# Substitutions in a minibinder against Pristionchus glutathione transferase

The target is a glutathione transferase from Pristionchus.

Target sequence: MVHYKLYYFPSRSVAEPIRQMFAYAGVEYEDVRIPKEEWLTVWKNKMSFDQVPVLEVDGKQLPQSLAIGRFVAKQHGFYGKTPFEAAWIDALADQFKDYWVALAPWFYVHMGYAQGDEEAAREKCAGPARDMLFPHLKKLLSESKSGFLVGDQVSWIDFMIQEHVTVLEEEFPGYLKDYPEVFEHAAKIRALPPIKAWIERRPVSRG

Starting binder sequence: SRELLRRLERLIRRYPFARSVTLSNGVVMVYAEAKEPKAGVNENGDFILVFFYEDGDDIDEFVDEVEEAIREYGAQ

A model of the two together, with the target as the first chain:
């Protein structure tokens, strides 16, 4: 039996899609939520790449949120039914990362993670970032027979997109007003019974 | 601009708590050691100073603005 420990901060963020895959698959793991005040003095130098998230797999550490997500998705059936579906899941994860890099300056300032002019960040970053991803998601979801982003079953990318859209709805109301399809998708994923149960029992956090 | 980035990279070397700087599409991000890490920013838990450089801005004035913010952060 594989023993998993997931190390992250107490927030949802990039760890949450991983937690949701474990919840959906009914896989037990230790959800290690590092207090922020202990990061620099206790934890950072114990983590691969001096970073979190880290997934410990039978005592061996795997860093980098996308690498961890892909690993868990492959191990537990969230990586598509065919190699081409897996490749599409990867393409969407790469596109999401490009989009996130473009939006992050605004998001960091908005959340208080960075110092800066929030209005200037929103004006410069928000529209261009949205255009990198959401028109494509709208098209994919409009053509989807299953309601999932890839194929006919839930996958890693569904959890990533659902969690991110949920946070954007909370932190940037109106940003995605022209993309009702992603709200419908997020609602579908959140309503999956193991996910609904996880959301009800998980710690409360902002982001 | 390569000139701006080189100026900023040279600037942050004078402040040990300033780890790195990036410039993309006029967005400057200075990654600094966090005094208390914030959730969800990056894998290192760095604190970030964000600045916006527009074409036609005075580079000397902009670099001075960045330096002042770095000094204020370090003085906290």
């Amino acid at each position: 039996m594989v023993h998993y420990k997931l190390y992250y901060f107490p927030s949802r963020s990039v760890a949450e899609p991983i937690r949701q895959m474990f919840a959906y698959a009914g896989v037990e793991y230790e959800d290690v939520r590092i207090p922020k005040e202990e990061w620099l003095t206790v934890w950072k130098n114990k983590m691969s790449f001096d970073q979190v998230p880290v997934l410990e797999v039978d005592g061996k550490q795997l860093p980098q949120s996308l690498a961890i997500g892909r690993f868990v998705a492959k191990q537990h059936g969230f990586y598509g039914k065919t190699p081409f579906e897996a490749a599409w899941i990867d393409a969407l994860a790469d596109q999401f990362k490009d989009y996130w890099v473009a939006l992050a300056p605004w998001f960091y300032v908005h959340m208080g993670y960075a110092q800066g002019d929030e209005e200037a960040a929103r004006e410069k970053c928000a529209g261009p970032a949205r255009d990198m991803l959401f028109p494509h998601l709208k098209k994919l979801l409009s053509e989807s027979k299953s309601g999932f982003l890839v194929g006919d079953q839930v996958s890693w990318i569904d959890f990533m997109i659902q969690e991110h859209v949920t946070v954007l709805e909370e932190e940037f109301p109106g940003y995605l007003k022209d993309y009702p399809e992603v709200f419908e998708h997020a609602a579908k994923i959140r309503a999956l019974p193991p996910i609904k149960a996880w959301i009800e029992r998980r710690p409360v956090s902002r982001g | 601009s390569r000139e701006l980035l080189r100026r900023l990279e040279r600037l942050i070397r004078r402040y040990p708590f300033a780890r790195s700087v990036t410039l993309s599409n006029g967005v400057v991000m200075v990654y600094a050691e966090a005094k208390e890490p914030k959730a969800g920013v990056n894998e290192n838990g760095d604190f970030i100073l964000v600045f916006f450089y527009e074409d036609g801005d005075d580079i000397d004035e902009f670099v001075d603005e960045v330096e002042e913010a770095i000094r204020e952060y370090g003085a906290q």

All structures and outcomes here are computed, with each predicted complex judged at its interface, and none is measured.

## The central loop and strand 3

The variant with binder substitutions E43G and V50P scores far below the starting design, which remains the baseline. Loop residue E43 lies against target Q51 and pairs backbones with target V52, while V50 in strand 3 rests on target V109 and pairs with Q115. The variant has no reliable placement. Proline cannot donate a backbone hydrogen bond and glycine has no side chain to pack, so either could be responsible.

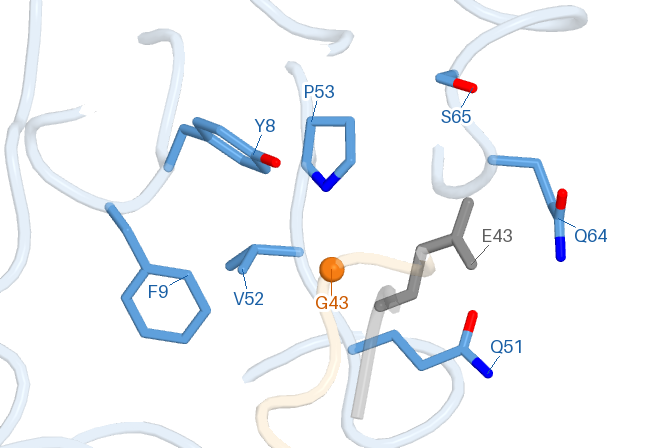
E43G near target Q51 and V52, with old side chains in gray, new ones in orange and target residues in blue. The close-ups each come from a single predicted structure, whose polar contacts are dashed; a bond that most other predictions lack is treated as absent in the text.

With G45L and A69L, the design is expected to be a much weaker binder. Loop residue G45 only grazes target F9 and W39, and A69 in helix 2 grazes target Q115. No dependable complex emerges, perhaps because one of these sites lacks room for leucine.

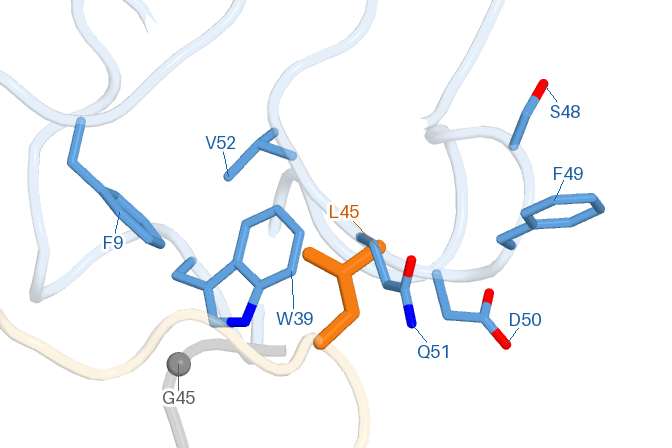
G45L laid onto the earlier pose, near target F9, W39 and Q51.

Together, P37G, K38S and V41N score far above the baseline and are carried forward. Binder positions 37 and 38 give up their contacts with target K36, W39 and Y113, and position 41 keeps only light contact after losing its hydrogen bond to target Y108. Their neighbors gain: binder G40 hydrogen-bonds to target K36, and binder N42 to target Y8 and K36. A more flexible loop may settle better, though no single substitution can be credited.

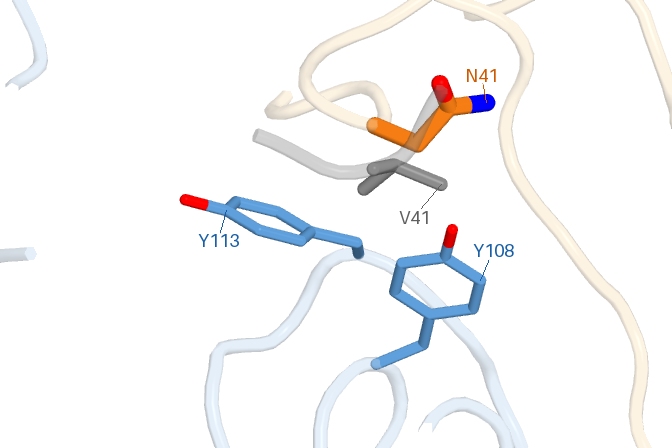
V41N beside target Y108 and Y113.

## Strand 3 and the target segment from Y108 to Q115

A variant carrying S24Q, N41V and I48V scores below the new baseline. Binder Q24 in strand 1 brushes target V101 and A102, and V41 packs on target F9 and K36. In strand 3, however, I48 rests on target Y108 and A114 and pairs backbones with Y113 and Q115, whereas V48 retains only Y108. The lost pairing, along with lost backbone bonds from binder G40 and N42, may outweigh the gains.

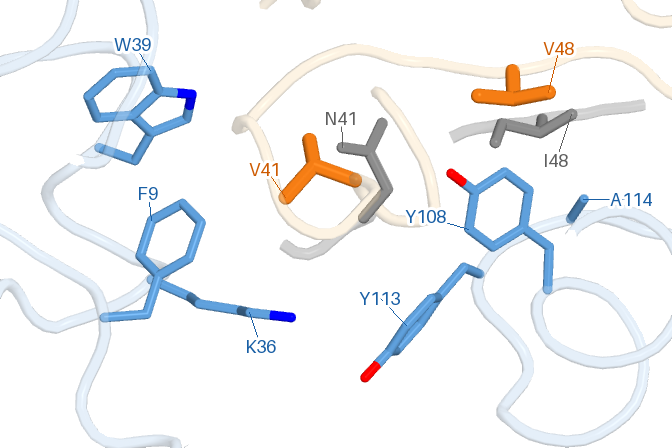
I48V and N41V among target F9, K36, Y108, Y113 and A114.

Pairing I48V with A69N is expected to give a much weaker binder. V48 again keeps only target Y108, and N69 loses alanine's slight contact with target Q115. The binder shifts toward target C125 and P128, pulling its V27 off target P105 and its M29 off target Y108. Either substitution could drive the move.

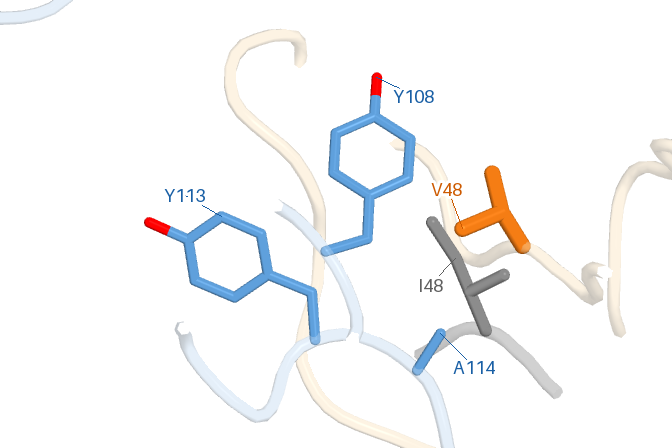
I48V next to target Y108, Y113 and A114.

N25H with I48K also scores far below the baseline. Binder K48 preserves isoleucine's packing and backbone pairing, but H25 loses the backbone hydrogen bond that loop residue N25 makes to target K124. The backbone bonds from binder G40 and N42 disappear too. These losses may matter, as may placing a charge against the ring of target Y108.

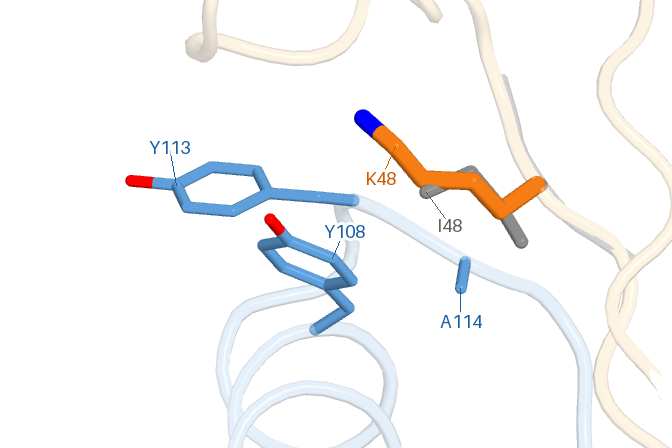
I48K alongside target Y108, Y113 and A114.

The combination of E33L, I48V and A69N is expected to be a far weaker binder. Neither residue at binder loop position 33 holds a steady contact. V48 loses its backbone pairing, and the binder slides as it does with I48V and A69N alone, again releasing the V27 and M29 contacts. Leucine does not offset that pair.

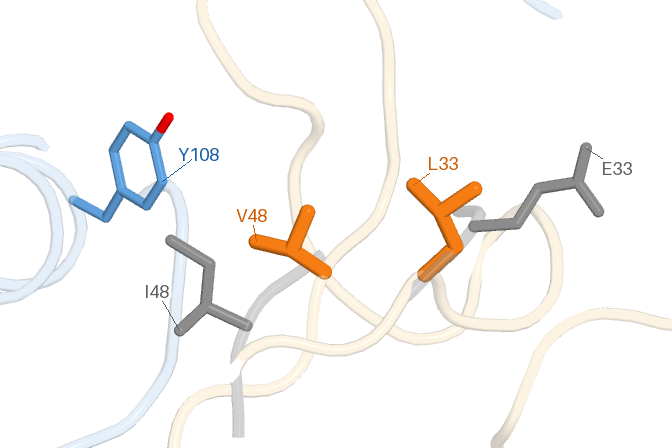
I48V and E33L with target Y108, the old binder laid onto the new pose.

## The loop between target K36 and W100

G40K with N41V scores above the baseline and replaces it. Binder K40 loses glycine's backbone bond to target K36 and only skims G112 and Y113. V41 now makes a backbone bond to target K36 and packs against it and F9, while binder N42 trades its bonds to target Y8 and K36 for one to Y108. Valine plausibly suits the aromatic ring and lysine's hydrocarbon stem, but it also appears in a lower-scoring variant, so context matters.

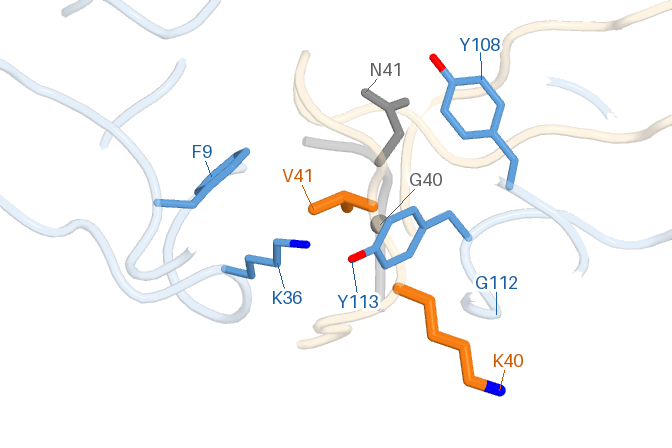
N41V and G40K near target F9, K36, G112 and Y113.

A much weaker binder is expected from E33V, N44D and A69N. In this baseline, binder E33 packs on target L40, N44 lightly touches target W39, Q51 and V52, and A69 grazes target Q115. The variant cannot be placed with confidence, and these modest contacts do not explain why.

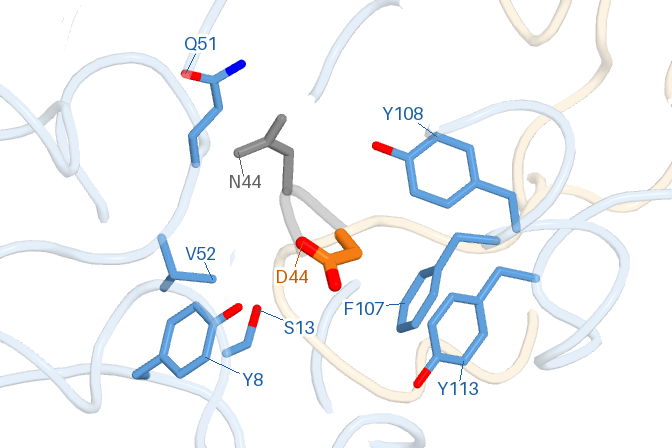
N44D laid onto the earlier pose, near target Q51, V52 and Y108.

K40P, E43D and E54S together score far below the baseline, leaving no trustworthy pose. Binder E43 now packs on target V14, W100 and Y108, hydrogen-bonds to the latter two, and bonds through its backbone to target Y8. The shorter aspartate may not span this site. Serine also cannot keep the salt bridge from binder E54 to target K124, and proline constrains the loop at lightly engaged position 40.

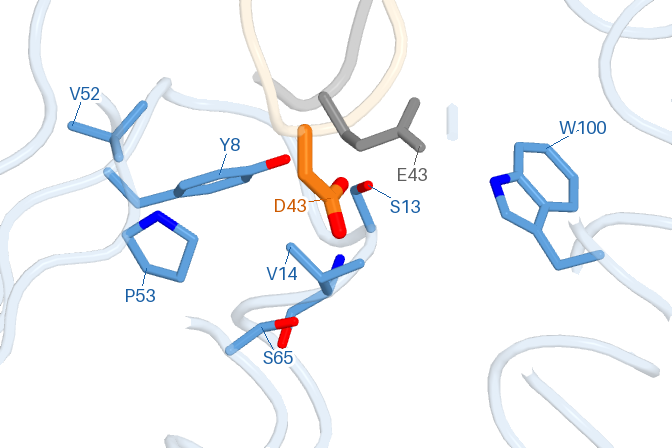
E43D laid onto the earlier pose, among target Y8, V14 and W100.

The variant with G37W and N42S is expected to be a much weaker binder. Binder G37 only brushes target E37, whereas N42 packs on target Y108 and Y113 and hydrogen-bonds to Y108. The complex becomes uncertain. Serine may be too short to reach both rings, or tryptophan may crowd the loop.

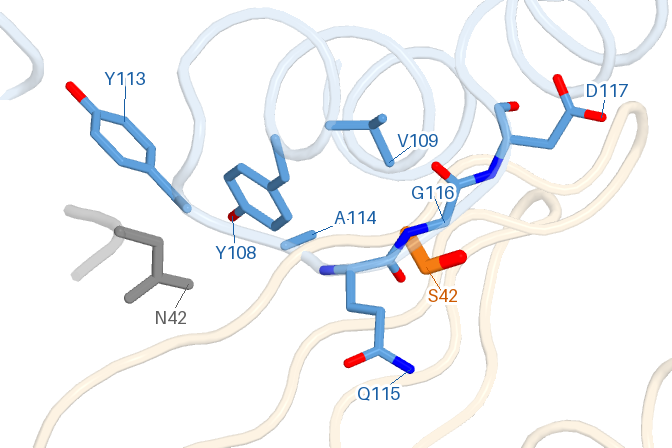
N42S laid onto the earlier pose, with target Y108, Y113 and Q115.

Combining K40M, E43D and N44D gives a design that scores far below the baseline, with no credible placement. Binder K40 and N44 make only glancing contacts, so shortening the well-connected E43 is a natural suspect. Adjacent aspartates could also repel each other, and E43D is never tested alone.

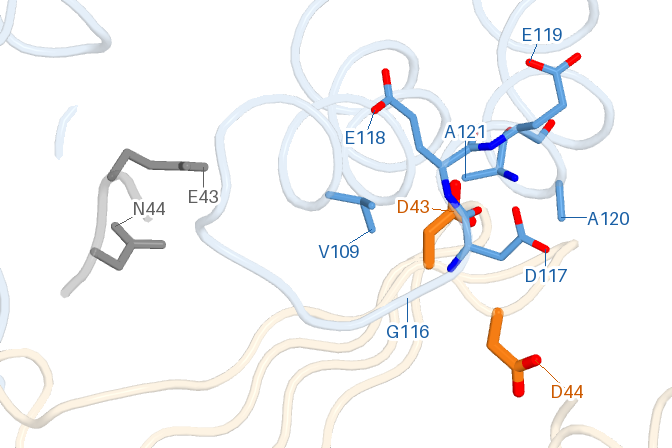
E43D and N44D laid onto the earlier pose, with target V109, G116, D117 and E118.

## The strands and the rim of the interface

With E36D, S38R and F47Y, a far weaker binder is expected. In the binder loop, D36 loses glutamate's packing on target T41, and R38 finds no steady partner where serine brushes target K36 and E37. In strand 3, F47 covers target Y113, A114 and Q115, but Y47 reaches only Y113. Binder E33 and A39 lose their packing as well, suggesting a broadly looser fit.

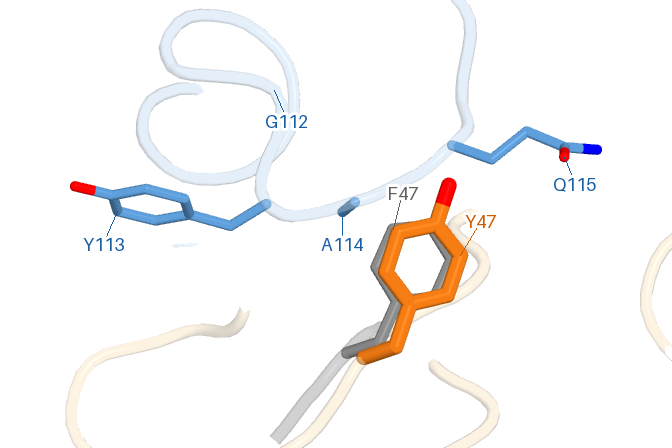
F47Y beside target Y113, A114 and Q115.

V27R, V41A and I48P score far below the baseline and yield no reliable complex. Each alters a contact residue: binder V27 in strand 2 sits on target P105 and K124, V41 on target F9 and K36, and I48 pairs with target Y113 and Q115. Arginine could be repelled by K124, alanine offers less packing, and proline is likely to interrupt the pairing.

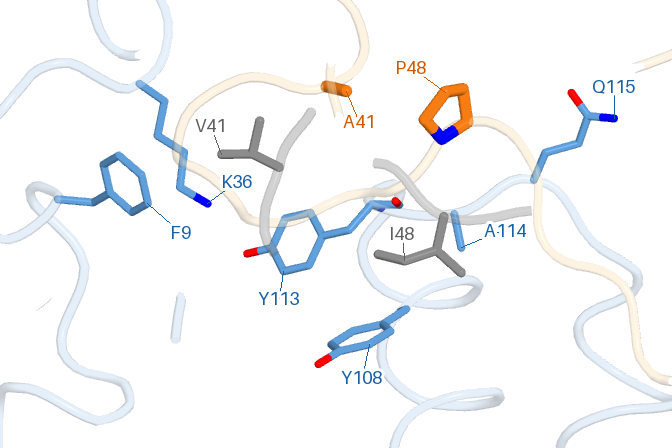
I48P and V41A laid onto the earlier pose, near target F9, K36, Y108 and Q115.

The design with R19E and I48V is expected to be a stronger binder and becomes the baseline. In strand 1, R19 has no steady contact, but E19 forms a salt bridge with target K44, a plausible source of the gain. Here V48 keeps all of isoleucine's packing and backbone pairing, and binder M29 adds contact with target A104. Valine can therefore fit position 48, and its earlier losses seem to depend on the surrounding sequence.

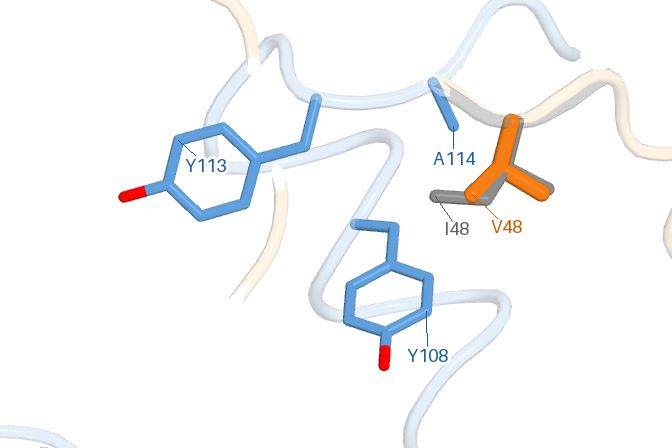
I48V against target Y108, Y113 and A114.

E33L with A39T scores far below this baseline. Binder L33 loses glutamate's packing on target L40, and T39 merely skims target Y113 where alanine packs on target E37. The binder shifts, breaking its E19 salt bridge and its strand 2 contacts with target A104 and P105. New contacts near target K124 and C125 apparently do not compensate.

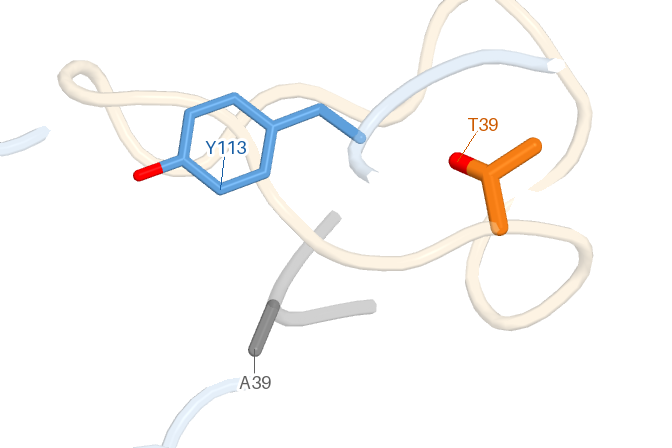
A39T near target Y113, with the old binder laid onto the new pose.

A much weaker binder is expected when V27T, M29L and G37A are combined. Binder T27 keeps target P105 but loses K124. L29 only grazes target Y108, whereas methionine also covers A104 and P105, probably because its unbranched chain reaches farther. Binder A37 makes faint contacts around target L40. The E19 salt bridge and the packing of binder E33 and E36 are lost, despite new contacts with target Q51, V52 and A114.

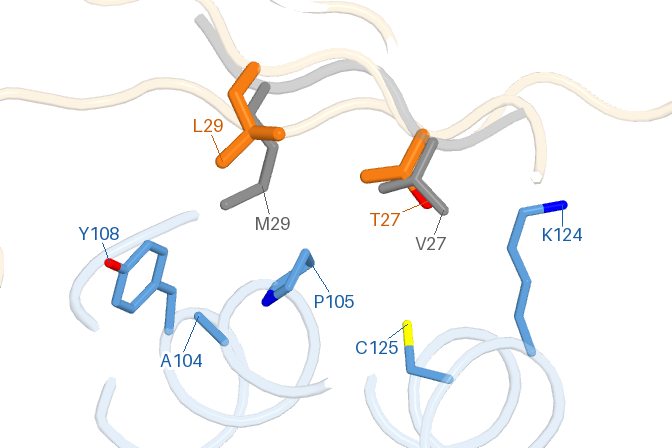
V27T and M29L by target A104, P105, Y108 and K124.

The pair E33L and D46L scores far below the baseline and has no dependable pose. Binder E33 packs on target L40, and D46 lies loosely by target K44, Q51 and Y113. Removing two acidic loop residues may reduce attraction to target K44, although neither forms a salt bridge with it.

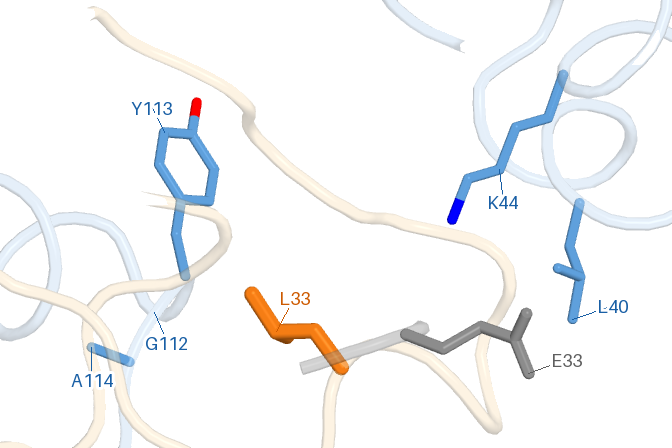
E33L laid onto the earlier pose, near target L40 and K44.

## What the target wants from a binder

The best design overall carries R19E, P37G, K38S, G40K and I48V, with position 41 back at its original valine. It scores far above the start, and its interface is predicted with confidence.

Final binder sequence: SRELLRRLERLIRRYPFAESVTLSNGVVMVYAEAKEGSAKVNENGDFVLVFFYEDGDDIDEFVDEVEEAIREYGAQ

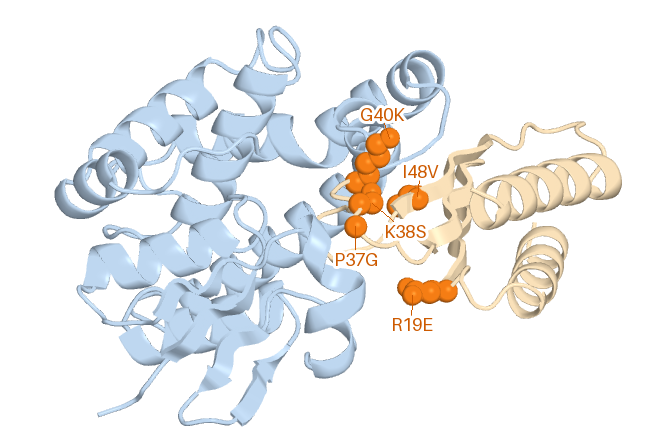
The whole final complex, with the target in pale blue, the binder in pale orange and side chains that differ from the start as orange spheres.

The predictions favor a binder whose strand 3 pairs backbones with target Y113 and Q115, using branched hydrophobic residues at 48 and 50. Phenylalanine at binder position 47 covers target Y113 to Q115, and another at 52 covers target A120, A121 and K124. Strand 2 supplies valine at 27 and methionine at 29 for the surface around target P105.

In the binder loop, the favored design has small residues at 37 to 39 and 45, valine at 41 against target F9 and K36, asparagine at 42 against target Y108 and Y113, and a glutamate at 43 long enough to bond with target W100 and Y108. At the rim, binder glutamates 19 and 54 pair with target K44 and K124, while glutamates 33 and 36 pack on target L40 and T41.

The predictions disfavor variants that put proline in strand 3, shorten binder residues 42 or 43, add bulk at 37 or 45, or replace E33 or A69. Every variant combines substitutions, so these preferences are inferences and may depend on the rest of the sequence.